The starting design was a helical minibinder of 74 residues, set against limonene-1,2-epoxide hydrolase from Neptunomonas.

Target sequence: MKASETLEEYIRFFNTLEQGLNNGALERLTHANMRFSDPFNDVQGREQVTAVLTHFVKQVKAPHFNVLHIAWDQQVCLLRWDFSGELPKIGQWSFPGVSEIHFNDEGLITLHQDHWDASQFFYQKLPIIGPVLRWIRKQAQPA

Starting binder sequence: HLSRAEIFRVIGRIIEMMARVYWDALFQGGEEVETLEERVREEIEEHDLPPDLAEILLDIAEKVKEDVRELLAQ

In silico complex, binder last:
Amino acid sequence: MKASETLEEYIRFFNTLEQGLNNGALERLTHANMRFSDPFNDVQGREQVTAVLTHFVKQVKAPHFNVLHIAWDQQVCLLRWDFSGELPKIGQWSFPGVSEIHFNDEGLITLHQDHWDASQFFYQKLPIIGPVLRWIRKQAQPA
Amino acid sequence: HLSRAEIFRVIGRIIEMMARVYWDALFQGGEEVETLEERVREEIEEHDLPPDLAEILLDIAEKVKEDVRELLAQ
Repeated sequence: MKASETLEEYIRFFNTLEQGLNNGALERLTHANMRFSDPFNDVQGREQVTAVLTHFVKQVKAPHFNVLHIAWDQQVCLLRWDFSGELPKIGQWSFPGVSEIHFNDEGLITLHQDHWDASQFFYQKLPIIGPVLRWIRKQAQPA
Repeated sequence: HLSRAEIFRVIGRIIEMMARVYWDALFQGGEEVETLEERVREEIEEHDLPPDLAEILLDIAEKVKEDVRELLAQ
């Protein structure tokens, strides 16, 4: 399968995540030893990736990734997306992000790294500490 | 004595620690909340933070601990 075809199915997988984790989609699209990382996770192996995504879909209601741009450099792809969903304590949870995705010669995903601003879109959104963090950042500004 | 910048960096690290406790409770098992107070006290002692600031940070840590435990109990 070509990397571009794998990518199209992978984007669909992320937008049907609960069903896809149960129907073998990840096994068809990824290398068994793929690496996944984001601001909070860095795991190796499809079984650990499955665990991360399973925990995610349990807690996030109505997760949706709206892919806006796709840029290829040979076997590497960059996706610019807007995420939306609902999370306990935060409520509506939305942010822009970028995925870096690597493919092998068989078109299987070997690496998926997500980049997004955890400070702005997670830390500052929390009850109790969000307002405190915003107040602290204001105090640290140059005079 | 600590500079304003040094105080800010320590506070930022403590707040990040608290945010990671929420992430852990949501996605990773929820065990990190149990050592939060100890870790905050270590930062206070290591950097000799002013007593008024230390009291505020420990109060916030207690409120975070209670909120996270409620989250985990659901």

The binder's first helix made most of the contacts. Its W23, L26 and F27 lay against a largely hydrophobic target surface that included F40, F56, L87, W93 and F122, while I11, I15 and M18 met the target helix running from I129 to I136. The binder's third helix added contacts around target I128 and a salt bridge from D67 to target K89.

All structures and changes in binding described here were computed, not measured. Each design was built on the best one so far, called the reference, and compared with it. Replacements always refer to the binder.

## Design 1: R4H and Y22F

R4 had only grazed target Q139, while Y22 packed against target F122 and L126. With these replacements, predicted binding weakened, and the starting design remained the reference.

F22 kept both neighbors, but H4 made no steady contact, and I11, I15 and M18 lost their contacts with target I136, L133 and I129, respectively. Either the missing hydroxyl or the missing arginine may have altered how the first helix sat.

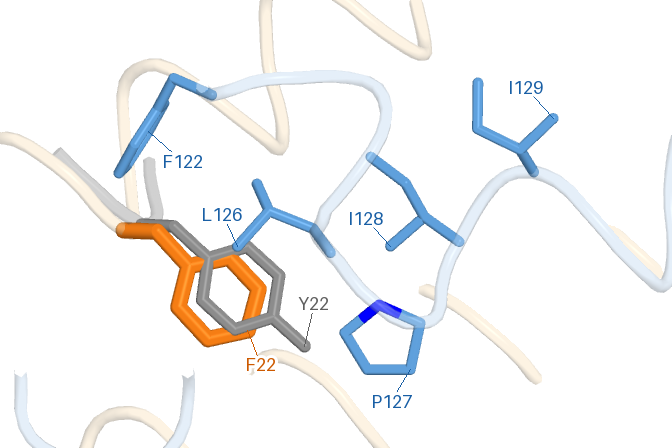
Y22F near target F122 and L126, with the old side chain in gray, the new one in orange and target residues in blue. Throughout, dashed lines are the polar contacts of just the one model drawn; the text follows the consensus of the predictions, so the two can differ.

## Design 2: F27G and I60V

F27 had packed against target F56, Q59, V60 and L87, with its backbone hydrogen-bonded to target H55. I60 rested on target V132. The variant's predicted affinity sank far below that of the reference, and it was set aside.

G27 only brushed target H55, V60 of the binder met target I128 and P131, and the whole pose shifted. Removing the ring probably emptied a hydrophobic pocket, and glycine also tends to destabilize helices.

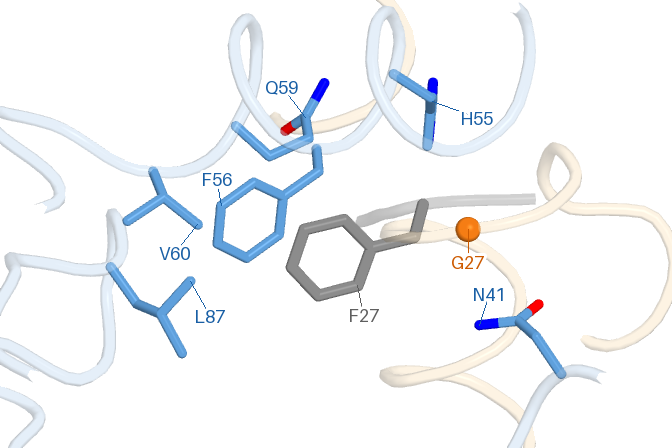
F27G among target H55, F56, Q59, V60 and L87.

## Design 3: F27L and I60L

The same positions changed again: the ring beside target F56 and L87, and the isoleucine on target V132. The predicted outcome was a large loss, so the reference stood.

L60 kept target V132 and added I128. L27 reached target F56 and Q59, but lost V60, L87 and the backbone bond to H55. Leucine, though hydrophobic, appeared too small to fill the space.

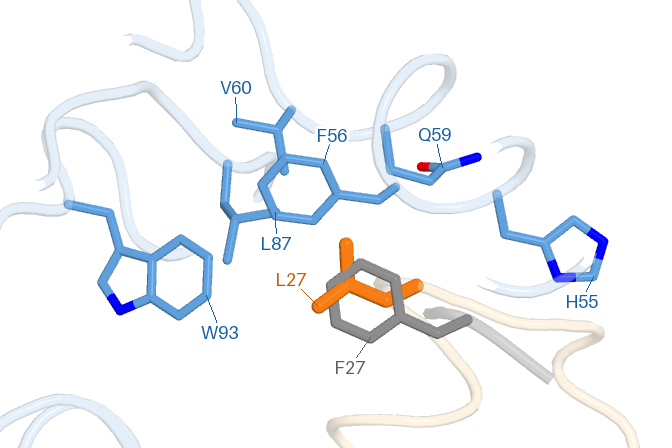
F27L beside target F56, Q59, V60 and L87.

## Design 4: E16D and P51E

E16 had packed against target Y123 and hydrogen-bonded to it, whereas P51, in the third helix, had no steady target contact. Predicted binding improved, and both replacements entered the reference.

D16 kept the same interactions, E51 stayed off the target, and Y22 and V64 gained contact with target I129. A shorter acid may have held the tyrosine with less flexibility, or removing proline may have changed the helix favorably. The two effects were not separated.

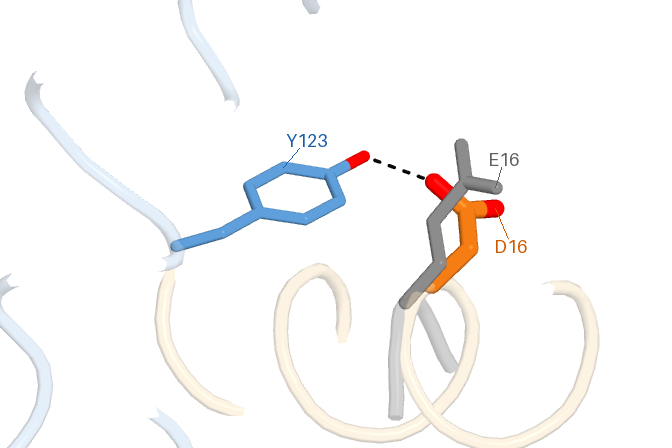
E16D next to target Y123.

## Design 5: R20D and I60V

R20 had lain on target F40 and hydrogen-bonded to the backbone of P39, while I60 touched target V132. Affinity was predicted to fall far below the reference, and neither replacement was kept.

D20 left those partners and bonded to target Y123, which lost its bond to D16. The binder's V60 only grazed target I128. Competition between neighboring acids and thinner hydrophobic packing could both have contributed.

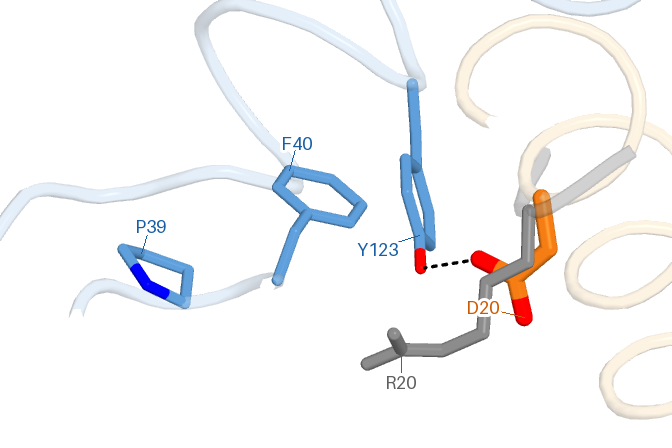
R20D with target P39, F40 and Y123.

## Design 6: L26W and F27W

L26 had fitted against target L87, P88 and F122, next to F27 in its pocket. The computed result was a large loss against the reference, which was retained.

The complex could not be modelled with confidence, so no new contacts could be assigned. Adjacent tryptophans may simply have been too bulky.

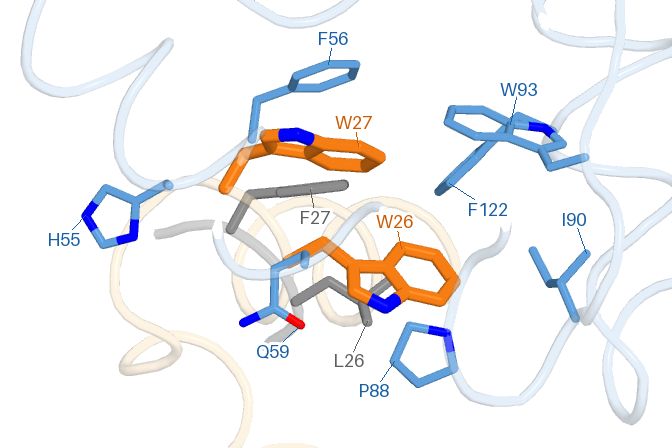
L26W and F27W with target H55, F56, Q59, P88, W93 and F122.

## Design 7: R4H and R20V

R4 had lightly touched target Q141, and R20 engaged target P39 and F40. With this pair, predicted binding weakened, and the reference was unchanged.

Neither new residue held a steady contact, and Y22 and V64 lost target I129. Valine was probably too short to reach target F40, although R4H had also appeared in an earlier unfavorable pair and might have shared the cost.

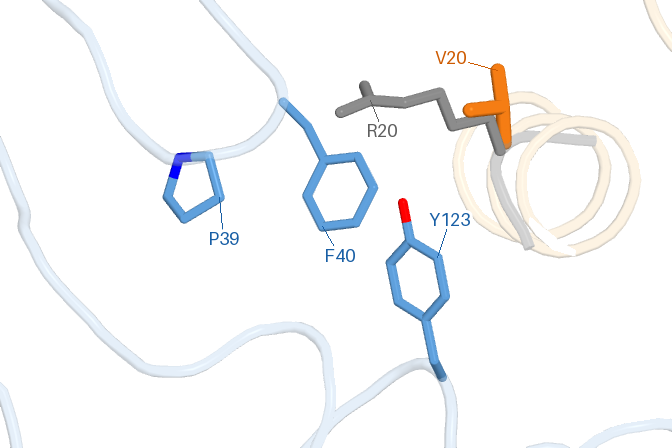
R20V near target P39, F40 and Y123.

## Design 8: Q28G and D67E

Q28 had brushed target F40, N41 and H55. D67 packed against target I128 and K89, forming a salt bridge with the lysine. The variant's modelled affinity dropped below the reference, and it was discarded.

G28 made no steady contact. E67 lay on target P127 and I128 without the salt bridge, so preserving the charge had not preserved the interaction. The longer acid may have fitted poorly, and glycine may have loosened the first helix.

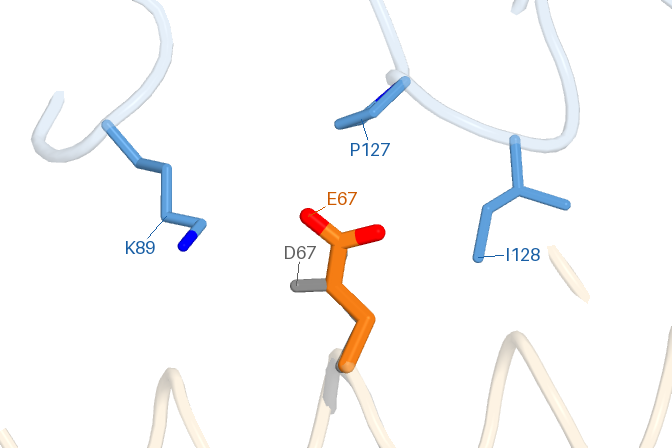
D67E with target K89, P127 and I128.

## Design 9: Y22K and E70K

Y22 had spread across target F122, L126, P127 and I129, while E70 was barely in reach of target K89. The predicted outcome was a large loss, leaving the reference in place.

K22 retained only target L126, and K70 stayed marginally near target K89. A narrow, charged chain was probably a poor substitute for a ring on this nonpolar patch, and the neighboring lysines may have repelled each other.

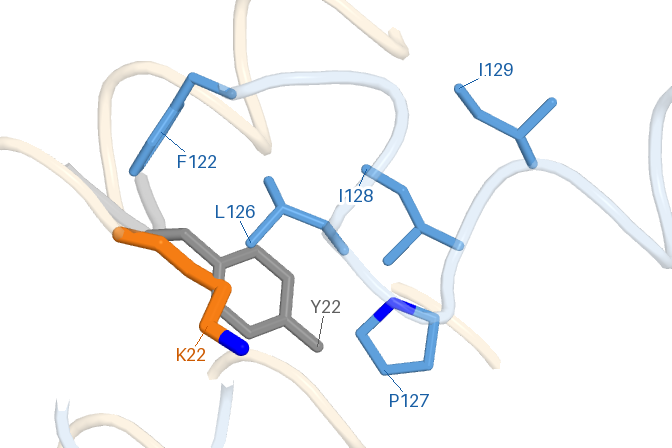
Y22K against target F122, L126, P127 and I129.

## Design 10: I11Q and L57F

I11 had packed on target I136, and L57 had no steady target contact. With these replacements, predicted binding improved, and both were carried into the new reference.

Q11 still touched target I136, F57 now joined it, and I15 gained target V132. The larger ring plausibly closed a gap between the third helix and the target, though its contribution was not isolated from that of Q11.

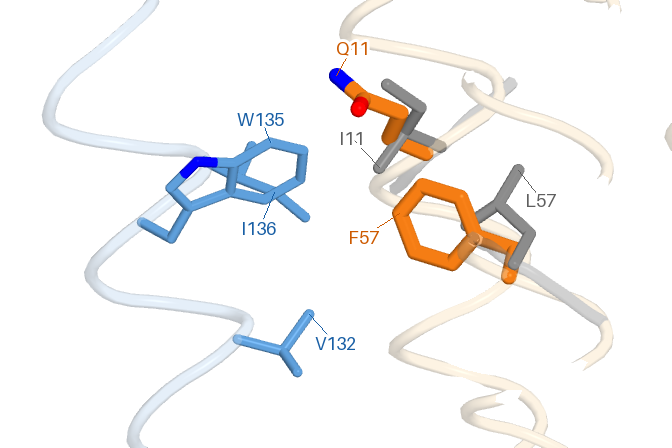
I11Q and L57F beside target V132, W135 and I136.

## Design 11: D16S and F27H

D16 had packed on and hydrogen-bonded to target Y123, and F27 sat among target F56, Q59, V60 and L87. Computed affinity sank far below the new reference, and the pair was dropped.

S16 kept the hydrogen bond but lost the packing. H27 made a backbone bond to target H55 yet packed only on F56. Its smaller, polar ring probably covered the hydrophobic pocket poorly.

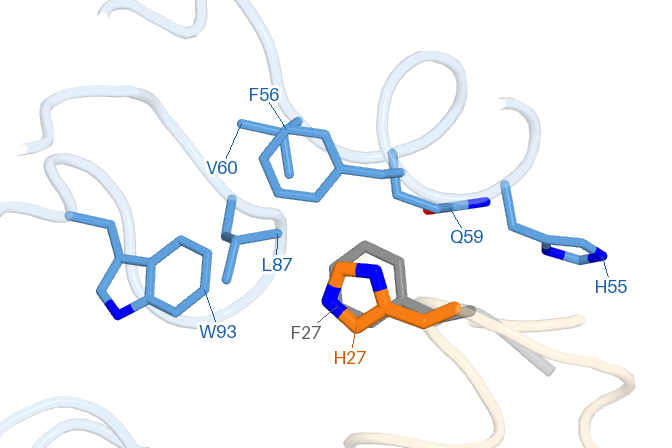
F27H among target H55, F56, Q59, V60 and L87.

## Design 12: R4Y and F57V

In this reference, R4 hydrogen-bonded to the backbone of target Q139, and F57 packed on target I136. The predicted outcome was a loss, and the reference held.

Y4 rested on target Q139 without the bond, while V57 only skimmed target V132. F8 and I15 also lost target A140 and I136, respectively. This was consistent with a need for bulk at position 57, but the missing hydrogen bond offered another explanation.

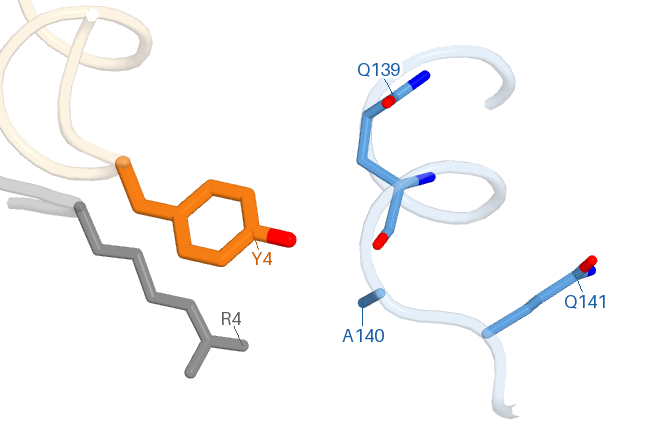
R4Y near target Q139, A140 and Q141.

## Design 13: R20H and K63R

R20 had packed on target F40, and K63 had just grazed target I128. Predicted binding held about steady, and the reference was not replaced.

H20 and R63 reproduced those contacts. Histidine's flat ring could apparently stand in for arginine against the phenylalanine, suggesting that packing there mattered more than a full positive charge.

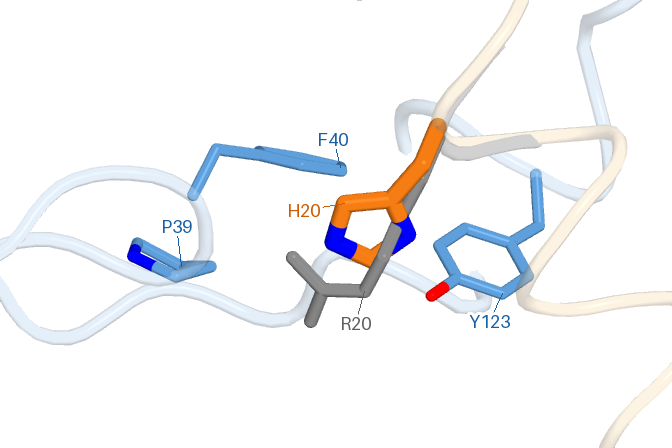
R20H with target P39, F40 and Y123.

## Design 14: L26K and F57R

L26 had contacted target L87, P88 and F122, and F57 had contacted target I136. The variant's predicted affinity fell far below the reference, and it went no further.

No reliable binding arrangement emerged. Both replacements put a positive charge where a nonpolar side chain had met nonpolar partners, probably at a high cost in lost hydration.

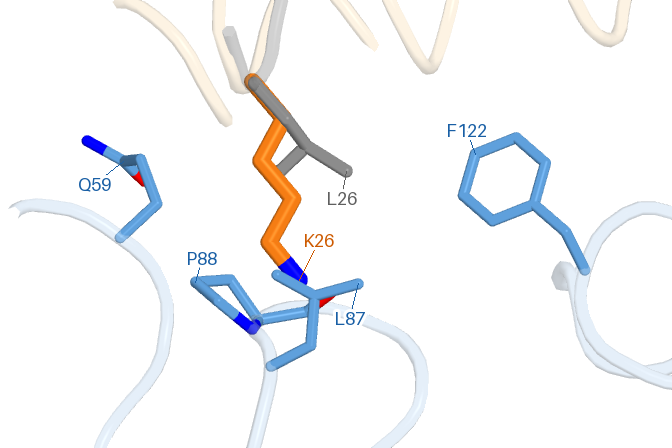
L26K, with the variant laid onto the earlier design's pose, near target Q59, L87, P88 and F122.

## Design 15: R20Y and L26F

R20 had rested on target F40, and L26 on target L87, P88 and F122. Against the reference, the computed outcome was a loss, so neither replacement was adopted.

F26 kept all of leucine's partners, while Y20 barely reached target F40. The loss could reflect that poorer contact or crowding by the ring at position 26; the contacts did not settle it.

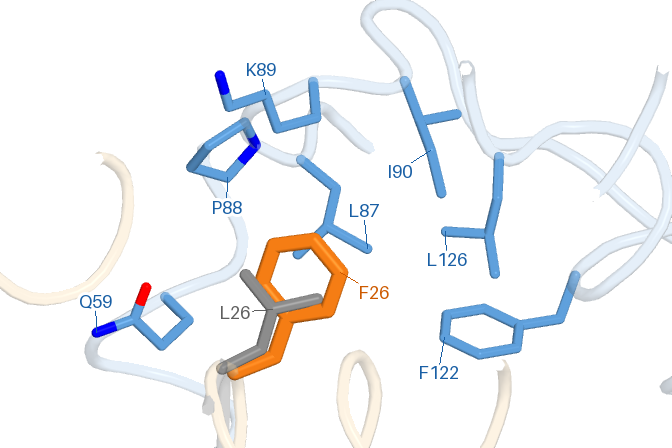
L26F among target L87, P88, K89 and F122.

## Design 16: Y22S and L26I

Y22 had covered target L126, P127 and I129, one helical turn from L26 on target L87, P88 and F122. Predicted binding weakened greatly, and the reference stayed.

S22 only brushed target L126 and I129, and I26 only brushed target Q59 and F122. Serine lacked the ring's surface, and isoleucine, which branches nearer the backbone, probably could not reproduce leucine's fit.

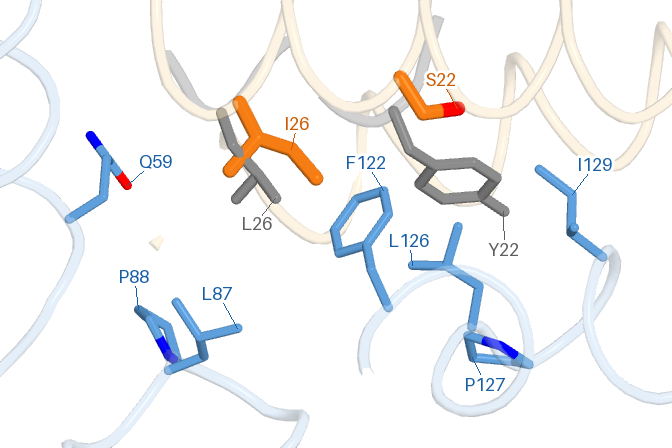
Y22S and L26I with target L87, P88, F122, L126, P127 and I129.

## Design 17: L26D and D67Q

L26 had occupied its site by target L87, P88 and F122, while D67 paired with target K89 and touched I128. Modelled affinity sank far below the reference, and both replacements were rejected.

D26 merely grazed target H55 and Q59, and Q67 packed on target P127 and I128 with no salt bridge. W23 and F27 also lost target W116 and L87, respectively, suggesting that the disturbance had spread through the hydrophobic center.

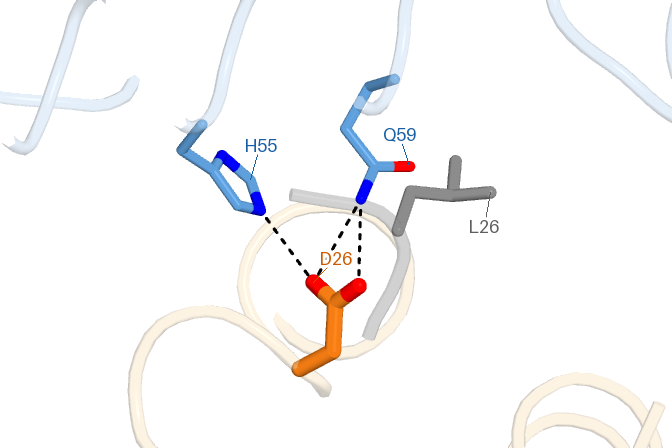
L26D near target H55 and Q59, with the old binder laid onto the new pose.

## Design 18: M18E and L26E

M18 had packed on target I129, and L26 on target L87, P88 and F122. The predicted outcome was a loss, and the reference was kept.

E18 still touched target I129, but E26 made only glancing contacts, and D67 lost its salt bridge to target K89. The penalty was milder than in the design containing D26, perhaps because glutamate's longer chain kept its charge farther from the nonpolar surface, though the accompanying replacements differed.

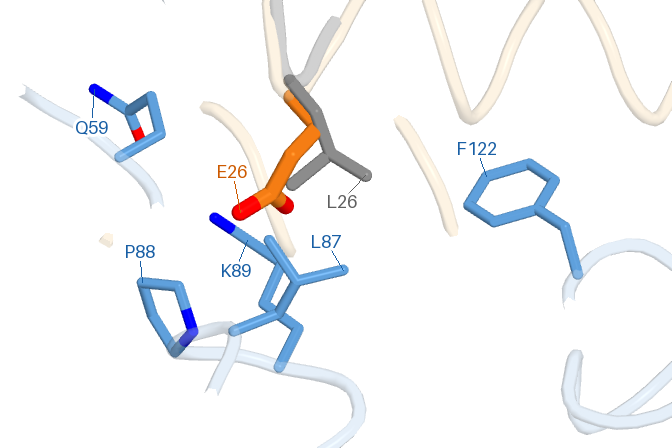
L26E with target Q59, L87, P88, K89 and F122.

## Design 19: Q11V and Q28G

Q11 had packed on target I136, and Q28 had hydrogen-bonded to target N41. With these replacements, predicted binding weakened, and they were not carried forward.

V11 kept target I136, but F57 lost it, and G28 had no steady contact. Either the missing hydrogen bond or the disturbed packing could have been responsible.

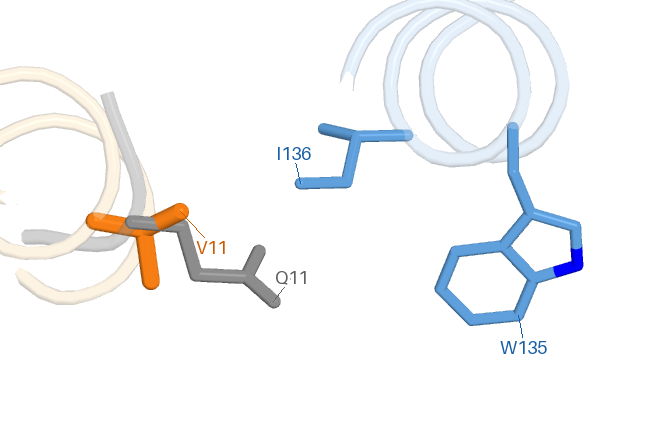
Q11V beside target W135 and I136.

## The final design and the target's preferences

The best design overall was design 10, which combined I11Q, E16D, P51E and L57F. Its interface was modelled with confidence, and it was predicted to bind far better than the start.

Final binder sequence: HLSRAEIFRVQGRIIDMMARVYWDALFQGGEEVETLEERVREEIEEHDLPEDLAEIFLDIAEKVKEDVRELLAQ

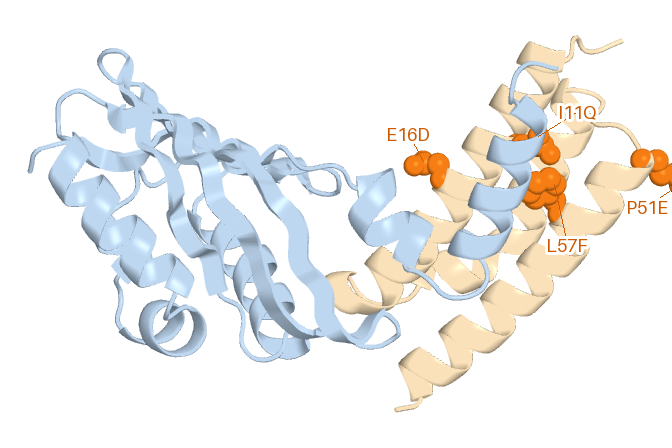
The whole final complex, with the target in pale blue, the binder in pale orange and side chains that differ from the start as orange spheres.

The predictions favored a closely fitted hydrophobic center on the first helix: tyrosine at 22 over target L126, P127 and I129, leucine at 26 against target L87, P88 and F122, and phenylalanine at 27 by target F56, V60 and L87. W23 contacted target F40, W93, W116 and F122, but was never varied. Every design altering position 22, 26 or 27 fared worse, although each also carried a second replacement.

Around that center, the predictions favored Q11 with F57 on target I136, isoleucine at 60 on target V132, and arginine or histidine at 20 on target F40. The favored polar partners were D16 for target Y123, Q28 for target N41, D67 for target K89 and R4 for the backbone of target Q139. They argued against shrinking the central side chains, crowding them with adjacent tryptophans, placing charge on the nonpolar patches, or putting glycine at 27 or 28.